A nanobody against ZapA: reading a charged, greasy groove one substitution at a time

The target is the bacterial cell division protein ZapA, which helps organize the FtsZ ring. The chemical problem is a mixed surface. Helices offer aromatic and aliphatic side chains, but acids and bases stand all around them, and a loop near the end of the chain adds more greasy residues beside more acids. A binder must cover the greasy parts without stranding polar groups or setting like charges together. Here the binder is a nanobody, a single antibody domain that makes contact mostly through three loops, CDR1, CDR2 and CDR3.

Every structure below, and every gain, loss or standstill, is a computed estimate and not a measurement. Whether any of these designs binds in reality is unknown.

Target, ZapA: MKSIKIKIYNREYNIKTDADEEYIHSLASFLEQRLKENTSQVIDLNIPYPLLLAVFKIADDFFRTKTELEEFKKRAEDRSKQLVQILDDALKNGDSRSAAPSEVSKPARQPGDQQEELFK

Starting nanobody: QVQLVESGGGLVQAGGSLRLSCAASGYPLGFYRMGWYRQAPGKERELVAGIKVLSGTTYYADSVKGRFTISRDNAKNTVYLQMNSLKPEDTAVYYCAARIVSYRRTLYWGQGTQVTVSS

Predicted complex (target, then binder):
């Protein structure tokens, strides 16, 4: 558990968390943007600490669900493209396939499965 | 849905310059790490430059340090790669890539733009 300092408007908060520091700053930035959408001016807003934590948890739950949904959609799209490629190859070959599809069913390696993180 | 739109490639003489652009949508920009990979024919895709969009922290491959500069425009949700002193060896398809700072390390890819440097 570590203390991460964030800033929302002109006030600083110390958040005790095990979460990644870069992610916590991203959440803080998101919260500030949402606050700006609901007011046209910078205000002196003192957010009670329990409320701040609850809002962070709600935002975290939202982004977890959004990411999981988007990754699920990507896997479904990749599988659909793979099936179309197999069908297209079979149609071009005029049913001349002699056995199980050998190398045809393997697309290029999927970027998300084994890719190095975009720098450290 | 994360979407990346690249632009700015083309043909240029050695010693010339090009500027690549990549616009991102789908997440607030402060969640992105963004960058550029390139792939020359017969070679593996390699990371050229990257930026943590919220902090501005940057990374460059040794082969491009001092010649390429990555930057961001948060108002336009866009990252740029300024490529100066271009060499024939820089000829490749350049792909914008993005990672969301979250629980997963999935990279998202643009469609790629051709950069050709003639001698």
């Amino acid at each position: 558990m570590k203390s991460i300092k964030i800033k929302i408007y002109n006030r600083e908060y110390n958040i005790k968390t095990d979460a990644d520091e870069e992610y916590i700053h991203s959440l803080a930035s998101f919260l500030e943007q949402r606050l700006k959408e609901n007011t046209s001016q910078v205000i002196d807003l003192n957010i009670p600490y329990p409320l701040l934590l609850a809002v962070f948890k709600i935002a975290d739950d939202f982004f977890r669900t959004k990411t999981e949904l988007e990754e699920f959609k990507k896997r479904a799209e990749d599988r659909s493209k793979q099936l179309v490629q197999i069908l297209d190859d079979a149609l071009k070959n005029g049913d001349s396939r002699s056995a199980a599809p050998s190398e045809v069913s393997k697309p290029a390696r999927q970027p998300g499965d084994q890719q190095e993180e975009l720098f450290k | 849905q994360v979407q990346l739109v690249e632009s700015g490639g083309g043909l240029v003489q050695a010693g010339g310059s090009l500027r690549l652009s990549c616009a991102a949508s789908g997440y607030p920009l402060g969640f992105y790490r963004m960058g550029w990979y390139r792939q020359a024919p017969g070679k593996e895709r390699e990371l050229v430059a990257g930026i943590k969009v919220l902090s501005g922290t940057t990374y460059y491959a040794d082969s491009v340090k001092g010649r390429f500069t990555i930057s961001r425009d948060n108002a336009k949700n866009t990252v740029y790669l300024q490529m100066n002193s271009l060499k024939p060896e820089d000829t490749a398809v350049y792909y914008c890539a993005a990672r969301i700072v979250s629980y997963r390390r999935t990279l998202y890819w643009g469609q790629g733009t051709q950069v050709t440097v003639s001698s």

Residues are numbered straight along each chain, not by an antibody scheme. In the starting model, binder residues Y27, P28 and F31 in CDR1 lie against target residues that include F30 and F63. Binder R33 forms a salt bridge with target E22, L54 in CDR2 touches H25 and S29, and CDR3 reaches target residues R64, T67 and E71. This design is the first reference. Each variant is compared with the reference of the moment, which changes only when a variant ranks better.

What happens if S102, in the middle of CDR3, becomes asparagine (S102N)? The substitution is predicted to be harmless, with no real change in rank, so the reference stays. S102 makes only slight contact with target Y23 and T67, while N102 rests more firmly against Y23. Both side chains are small and polar, which probably explains why so little changes.

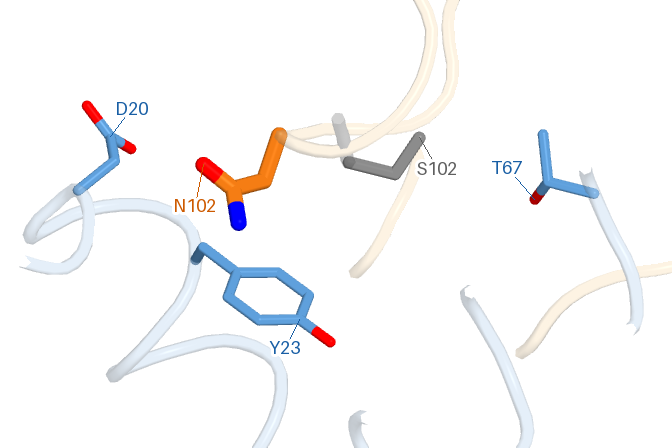
Close-up of S102N, with the old side chain in gray, the new one in orange and target residues D20, Y23 and T67 in blue. Dashes in these pictures mark polar contacts in a single prediction; the description keeps to bonds found in a majority of the models.

What if Y27, in CDR1, is cut back to alanine (Y27A)? Computed binding goes down by a large margin, and the reference stays. Y27 lies against target F63, K66 and E70 and hydrogen-bonds to T67. The variant yields no pose that can be trusted, so its new contacts cannot be read. The likely reason is that alanine is too small to replace the lost aromatic ring.

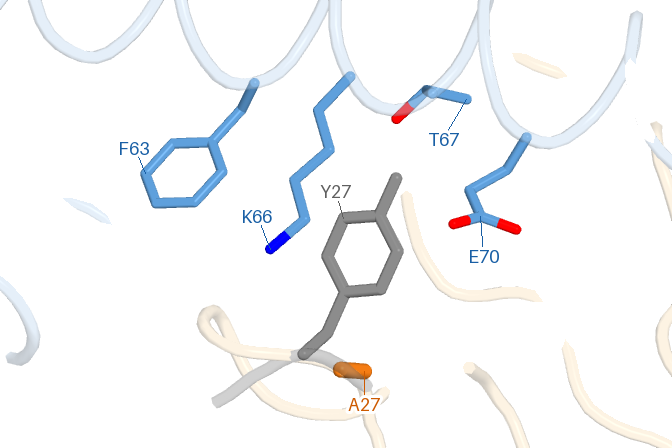
Close-up of Y27A with target residues F63, K66, T67 and E70.

Does it matter if S55, in CDR2, becomes aspartate (S55D)? It is expected neither to help nor to hurt, and the reference is kept. Neither S55 nor D55 has a steady contact with the target. An added negative charge probably counts for little where it meets no partner.

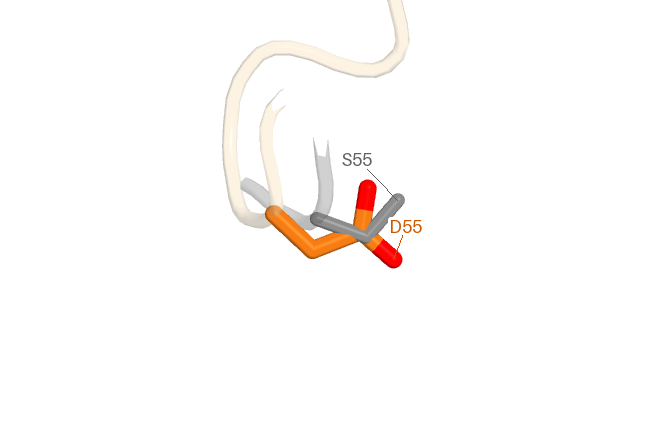
Close-up of S55D, where no target residue is close enough to be drawn.

What does L107, late in CDR3, gain or lose as isoleucine (L107I)? Predicted affinity is essentially unchanged, so the reference remains. L107 only grazes target E116 and L118, whereas I107 sits against E117 and L118, and binder Y103 picks up a contact with D60. The two side chains are equally greasy and similar in size, which fits the flat result.

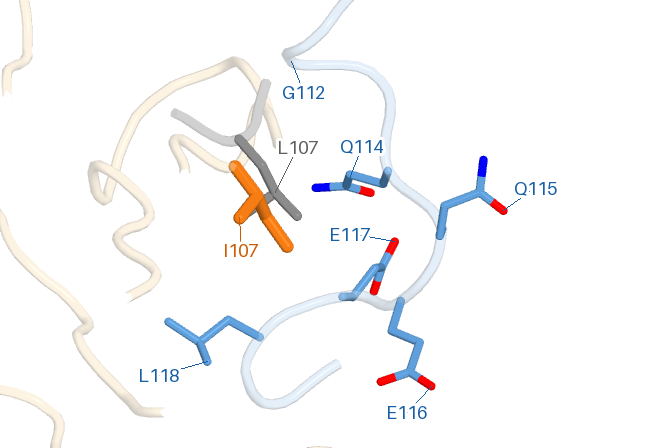
Close-up of L107I with target residues G112, Q114, Q115, E116, E117 and L118.

Can a larger, aromatic side chain serve at L54, in CDR2 (L54F)? This variant ranks worse, and the reference holds. F54 touches the same target residues as L54 did, H25 and S29. Elsewhere, binder R104 loses its salt bridge with E71, while the backbone of V2 gains a hydrogen bond to E70. The bulkier ring may fit less easily, but the contacts do not settle the matter.

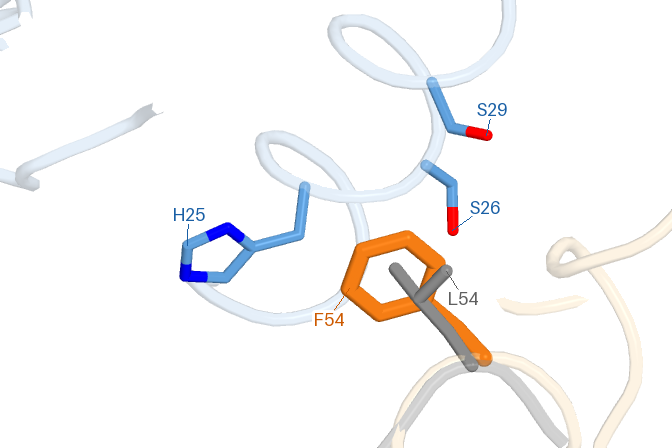
Close-up of L54F with target residues H25, S26 and S29.

What if two positions change together, Y27 to phenylalanine in CDR1 and S102 to asparagine in CDR3 (Y27F, S102N)? The pair is predicted to be helpful, and this variant becomes the new reference. F27 keeps the contacts with target F63, K66 and E70 but gives up the hydrogen bonds to T67, while N102 now makes one to T67. V2 settles against E70, and R104 trades its salt bridge with E71 for one with E68. S102N alone changed little, so Y27F may matter more, perhaps because a purely greasy ring suits F63. The pair does not prove it.

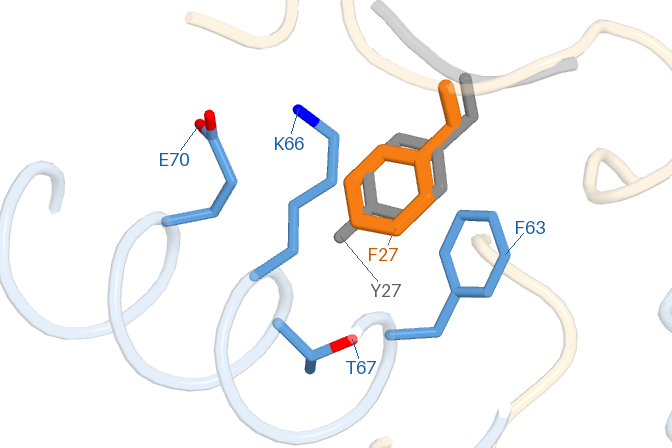
Close-up of Y27F with target residues F63, K66, T67 and E70.

With F27 and N102 in place, what does L54 in CDR2 do as isoleucine (L54I)? Computed binding goes up, and I54 is carried into the reference. L54 touches target H25 and S29; I54 touches E22, H25 and S26 instead, and binder R33 now also lies against E22. The side chain stays greasy and about the same size, so its branched shape may simply fit better here.

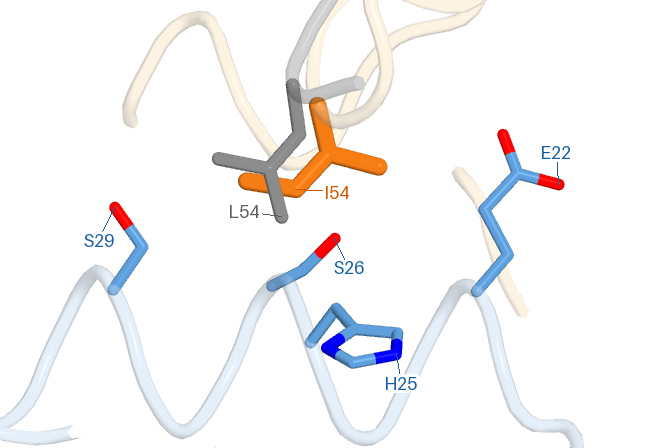
Close-up of L54I with target residues E22, H25, S26 and S29.

What if R104, in CDR3, loses its side chain altogether (R104G)? The variant ranks better and becomes the reference. R104 lies against target E71, an apparently favorable pairing of opposite charges, and G104 has only faint contact with T67 and E71. N102 and Y103 each lose a hydrogen bond, yet F27 now reaches T67, and R45, in the framework, both touches P111 and hydrogen-bonds to its backbone. One inference is that a long charged side chain takes up room that the neighbors use better.

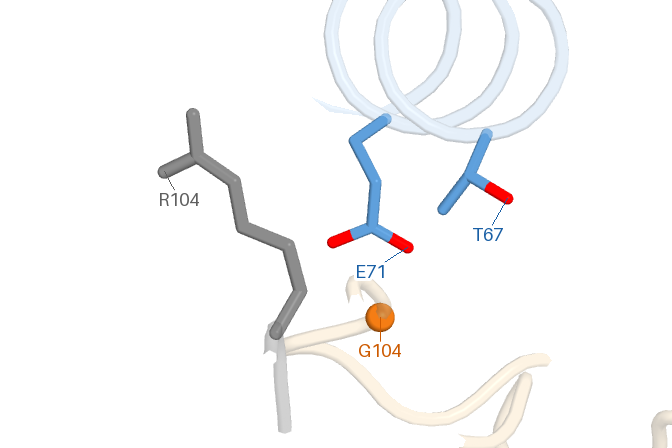
Close-up of R104G with target residues T67 and E71.

What if position 27 goes back from phenylalanine to tyrosine in this improved setting (F27Y)? Predicted affinity decreases sharply, and F27 stays in the reference. Y27 does regain a hydrogen bond to target T67, but it no longer touches E70. R45 loses its hydrogen bond to P111, and Y108 loses those to E70 and E71. The added hydroxyl probably costs more in this largely greasy contact than its one hydrogen bond returns.

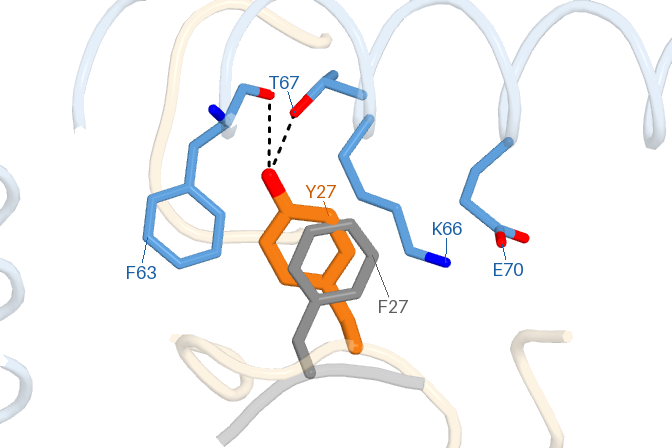
Close-up of F27Y with target residues F63, K66, T67 and E70.

Can G50, at the start of CDR2, carry an arginine (G50R)? The substitution is expected to hurt badly, and the reference is unchanged. G50 has slight contact with target F119, and R50 lies fully against it. However, the whole pose shifts, and the backbones of Q1, G26 and G30 lose their hydrogen bonds to E70, K66 and S26. A large charged side chain in place of a bare glycine probably crowds the interface.

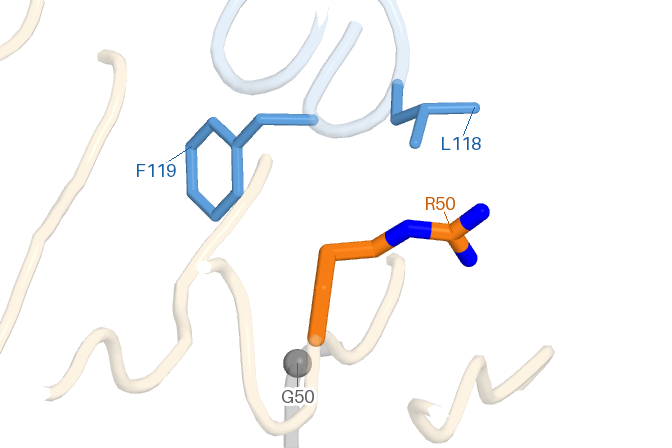
Close-up of G50R with target residues L118 and F119.

What do two tyrosines do side by side at the end of CDR1, replacing M34 and G35 (M34Y, G35Y)? Computed binding goes down, and the reference stays. M34 and G35 have only marginal contact with target L118. Y34 finds no steady partner, while Y35 hydrogen-bonds to E116. The pose moves, and R33 loses its salt bridge with E22. Two bulky rings may force that shift, but the pair cannot show which one matters.

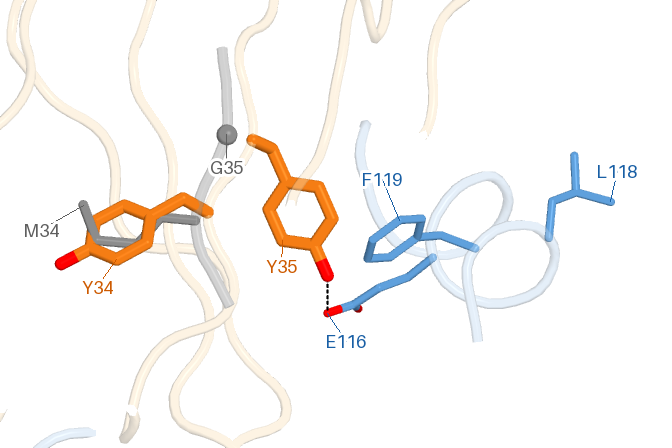
Close-up of M34Y and G35Y with target residues E116, L118 and F119.

Would a smaller greasy residue do at F27 in CDR1 (F27V)? This variant ranks far worse, so the reference keeps F27. The ring of F27 touches target F63, K66, T67 and E70, and no dependable pose emerges with valine. Valine is greasy but smaller and not aromatic, which suggests that greasiness alone is not enough at this position.

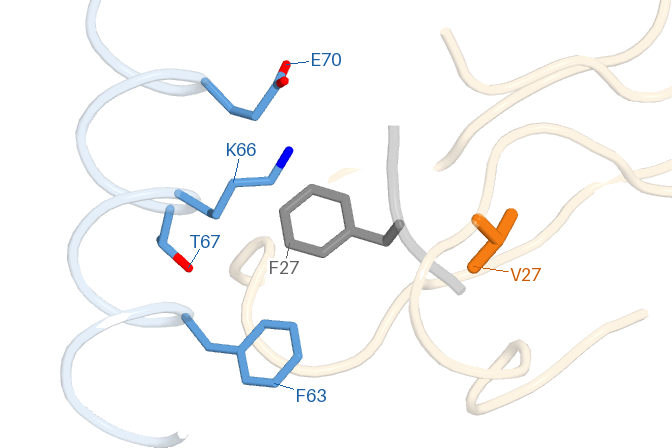
Close-up of F27V with target residues F63, K66, T67 and E70.

What if G26, next door in CDR1, takes on the largest side chain of all (G26W)? It is predicted to be strongly harmful, and the reference stays. G26 contributes through its backbone, which hydrogen-bonds to target K66. With W26 the model offers no reliable pose, so the fate of that bond is unclear. The sheer bulk of tryptophan is the likeliest culprit.

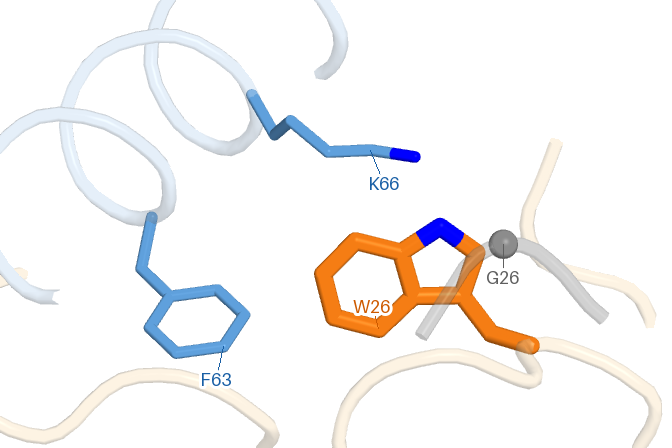
Close-up of G26W with target residues F63 and K66.

What if tyrosine returns at position 27 while position 54, in CDR2, returns to leucine (F27Y, I54L)? Predicted affinity drops heavily, and neither substitution is kept. Y27 hydrogen-bonds to target T67 but loses E70, and L54 goes back to H25 and S29. V2 also lets go of E70, although Y103 gains contacts with Y23 and F63. F27Y alone was already this harmful, so the extra polar hydroxyl may account for much of the fall; the share due to I54L cannot be read.

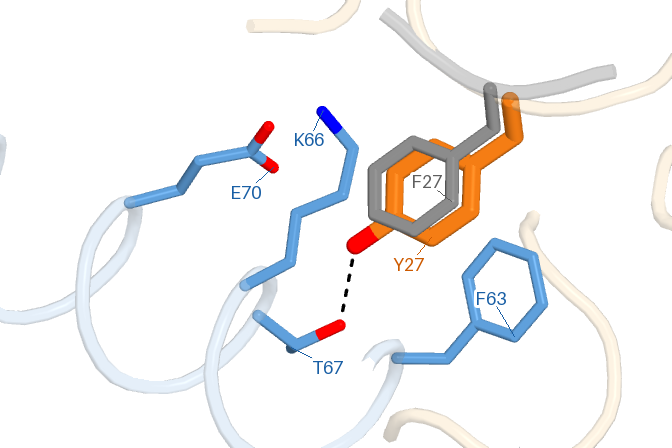
Close-up of F27Y with target residues F63, K66, T67 and E70.

Can histidine stand in for Y108, at the end of CDR3 (Y108H)? The variant ranks worse, and Y108 remains in the reference. Y108 hydrogen-bonds to target E71 and to the backbone of E70, and it lies against K74. H108 keeps only K74, and R45 loses its contacts with P111. The smaller histidine ring probably cannot replace what the tyrosine does with its hydroxyl.

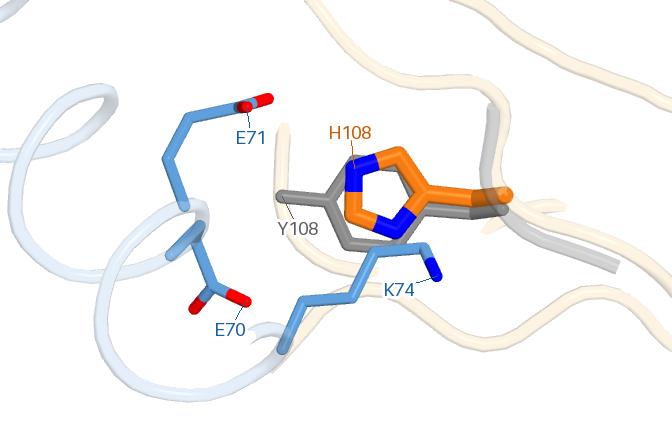
Close-up of Y108H with target residues E70, E71 and K74.

What if tyrosine at position 27 is paired with a small polar residue at position 54 (F27Y, I54S)? Computed binding falls steeply, and the reference stands. Y27 now makes hydrogen bonds to both the side chain and the backbone of target T67, while S54 keeps H25 and S26 but loses E22. R45 also gives up P111. Even two hydrogen bonds do not appear to repay the tyrosine's hydroxyl, though how much S54 adds to the damage is unknown.

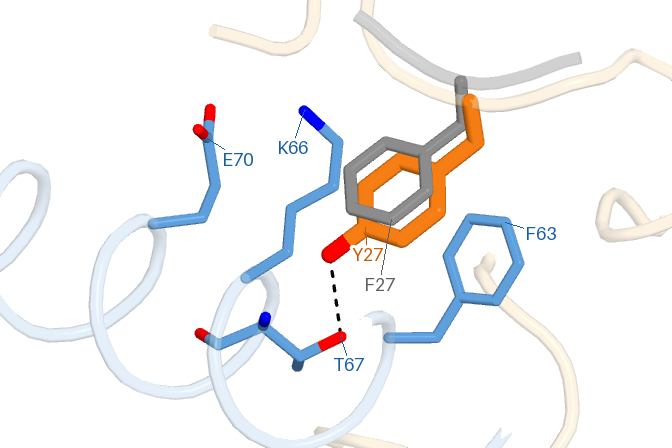
Close-up of F27Y with target residues F63, K66, T67 and E70.

What if CDR3 gains both a ring and a positive charge, at N102 and G104 (N102F, G104K)? The pair is expected to hurt, and the reference is kept. N102 touches only target Y23, whereas F102 spreads over Y23, F63, R64 and T67. K104 ends up close to K120, a like charge. F27 loses E70 and I54 loses E22. Repulsion between the lysines may contribute, but the two substitutions are not separated.

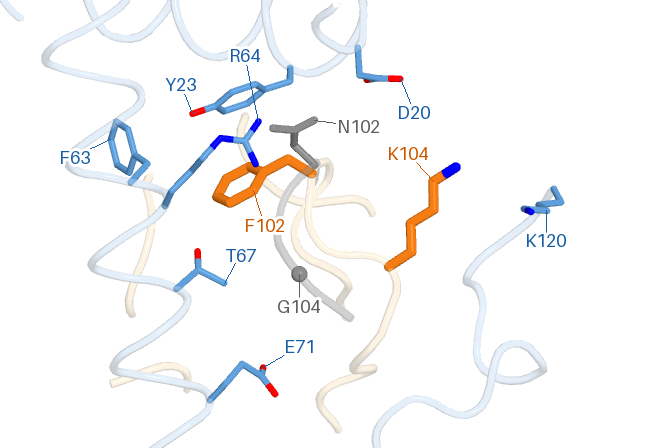
Close-up of N102F and G104K with target residues D20, Y23, F63, R64, T67, E71 and K120.

The best design overall is therefore the reference that carries Y27F, L54I, S102N and R104G. It is predicted to be far better than the start, with a confidently modelled interface.

Final nanobody: QVQLVESGGGLVQAGGSLRLSCAASGFPLGFYRMGWYRQAPGKERELVAGIKVISGTTYYADSVKGRFTISRDNAKNTVYLQMNSLKPEDTAVYYCAARIVNYGRTLYWGQGTQVTVSS

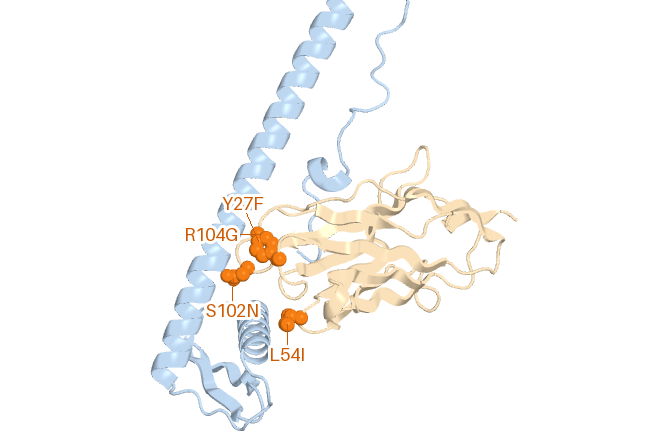
The whole final complex, with the target in pale blue, the binder in pale orange and the side chains that differ from the start as orange spheres.

What, then, does this target want from a binder? The predictions favor a greasy aromatic ring at position 27, against target F63, K66, T67 and E70. Phenylalanine serves best there; alanine and valine fare far worse, and so does a return to tyrosine despite its hydrogen bonding to T67. Position 54 favors isoleucine, near E22, H25 and S26, over leucine or phenylalanine, while serine was tried only alongside F27Y and stays unresolved.

Position 108 favors tyrosine, for its hydrogen bonds at E70 and E71. R33 keeps a salt bridge with E22 in the final model, and F31 covers Y23, L27, F30 and F63, but neither was varied, so their importance is only inferred.

Small residues are favored at positions 26 and 50, where tryptophan and arginine respectively are predicted to be very harmful. At position 104, glycine is favored over arginine, and lysine looks unpromising, though it was tried only with N102F. Position 102 accepts serine or asparagine about equally in the starting design, and positions 55 and 107 tolerate the changes tried there. The broader lesson is that a new contact or hydrogen bond does not guarantee a better prediction: it has to come without disturbing the contacts already in place.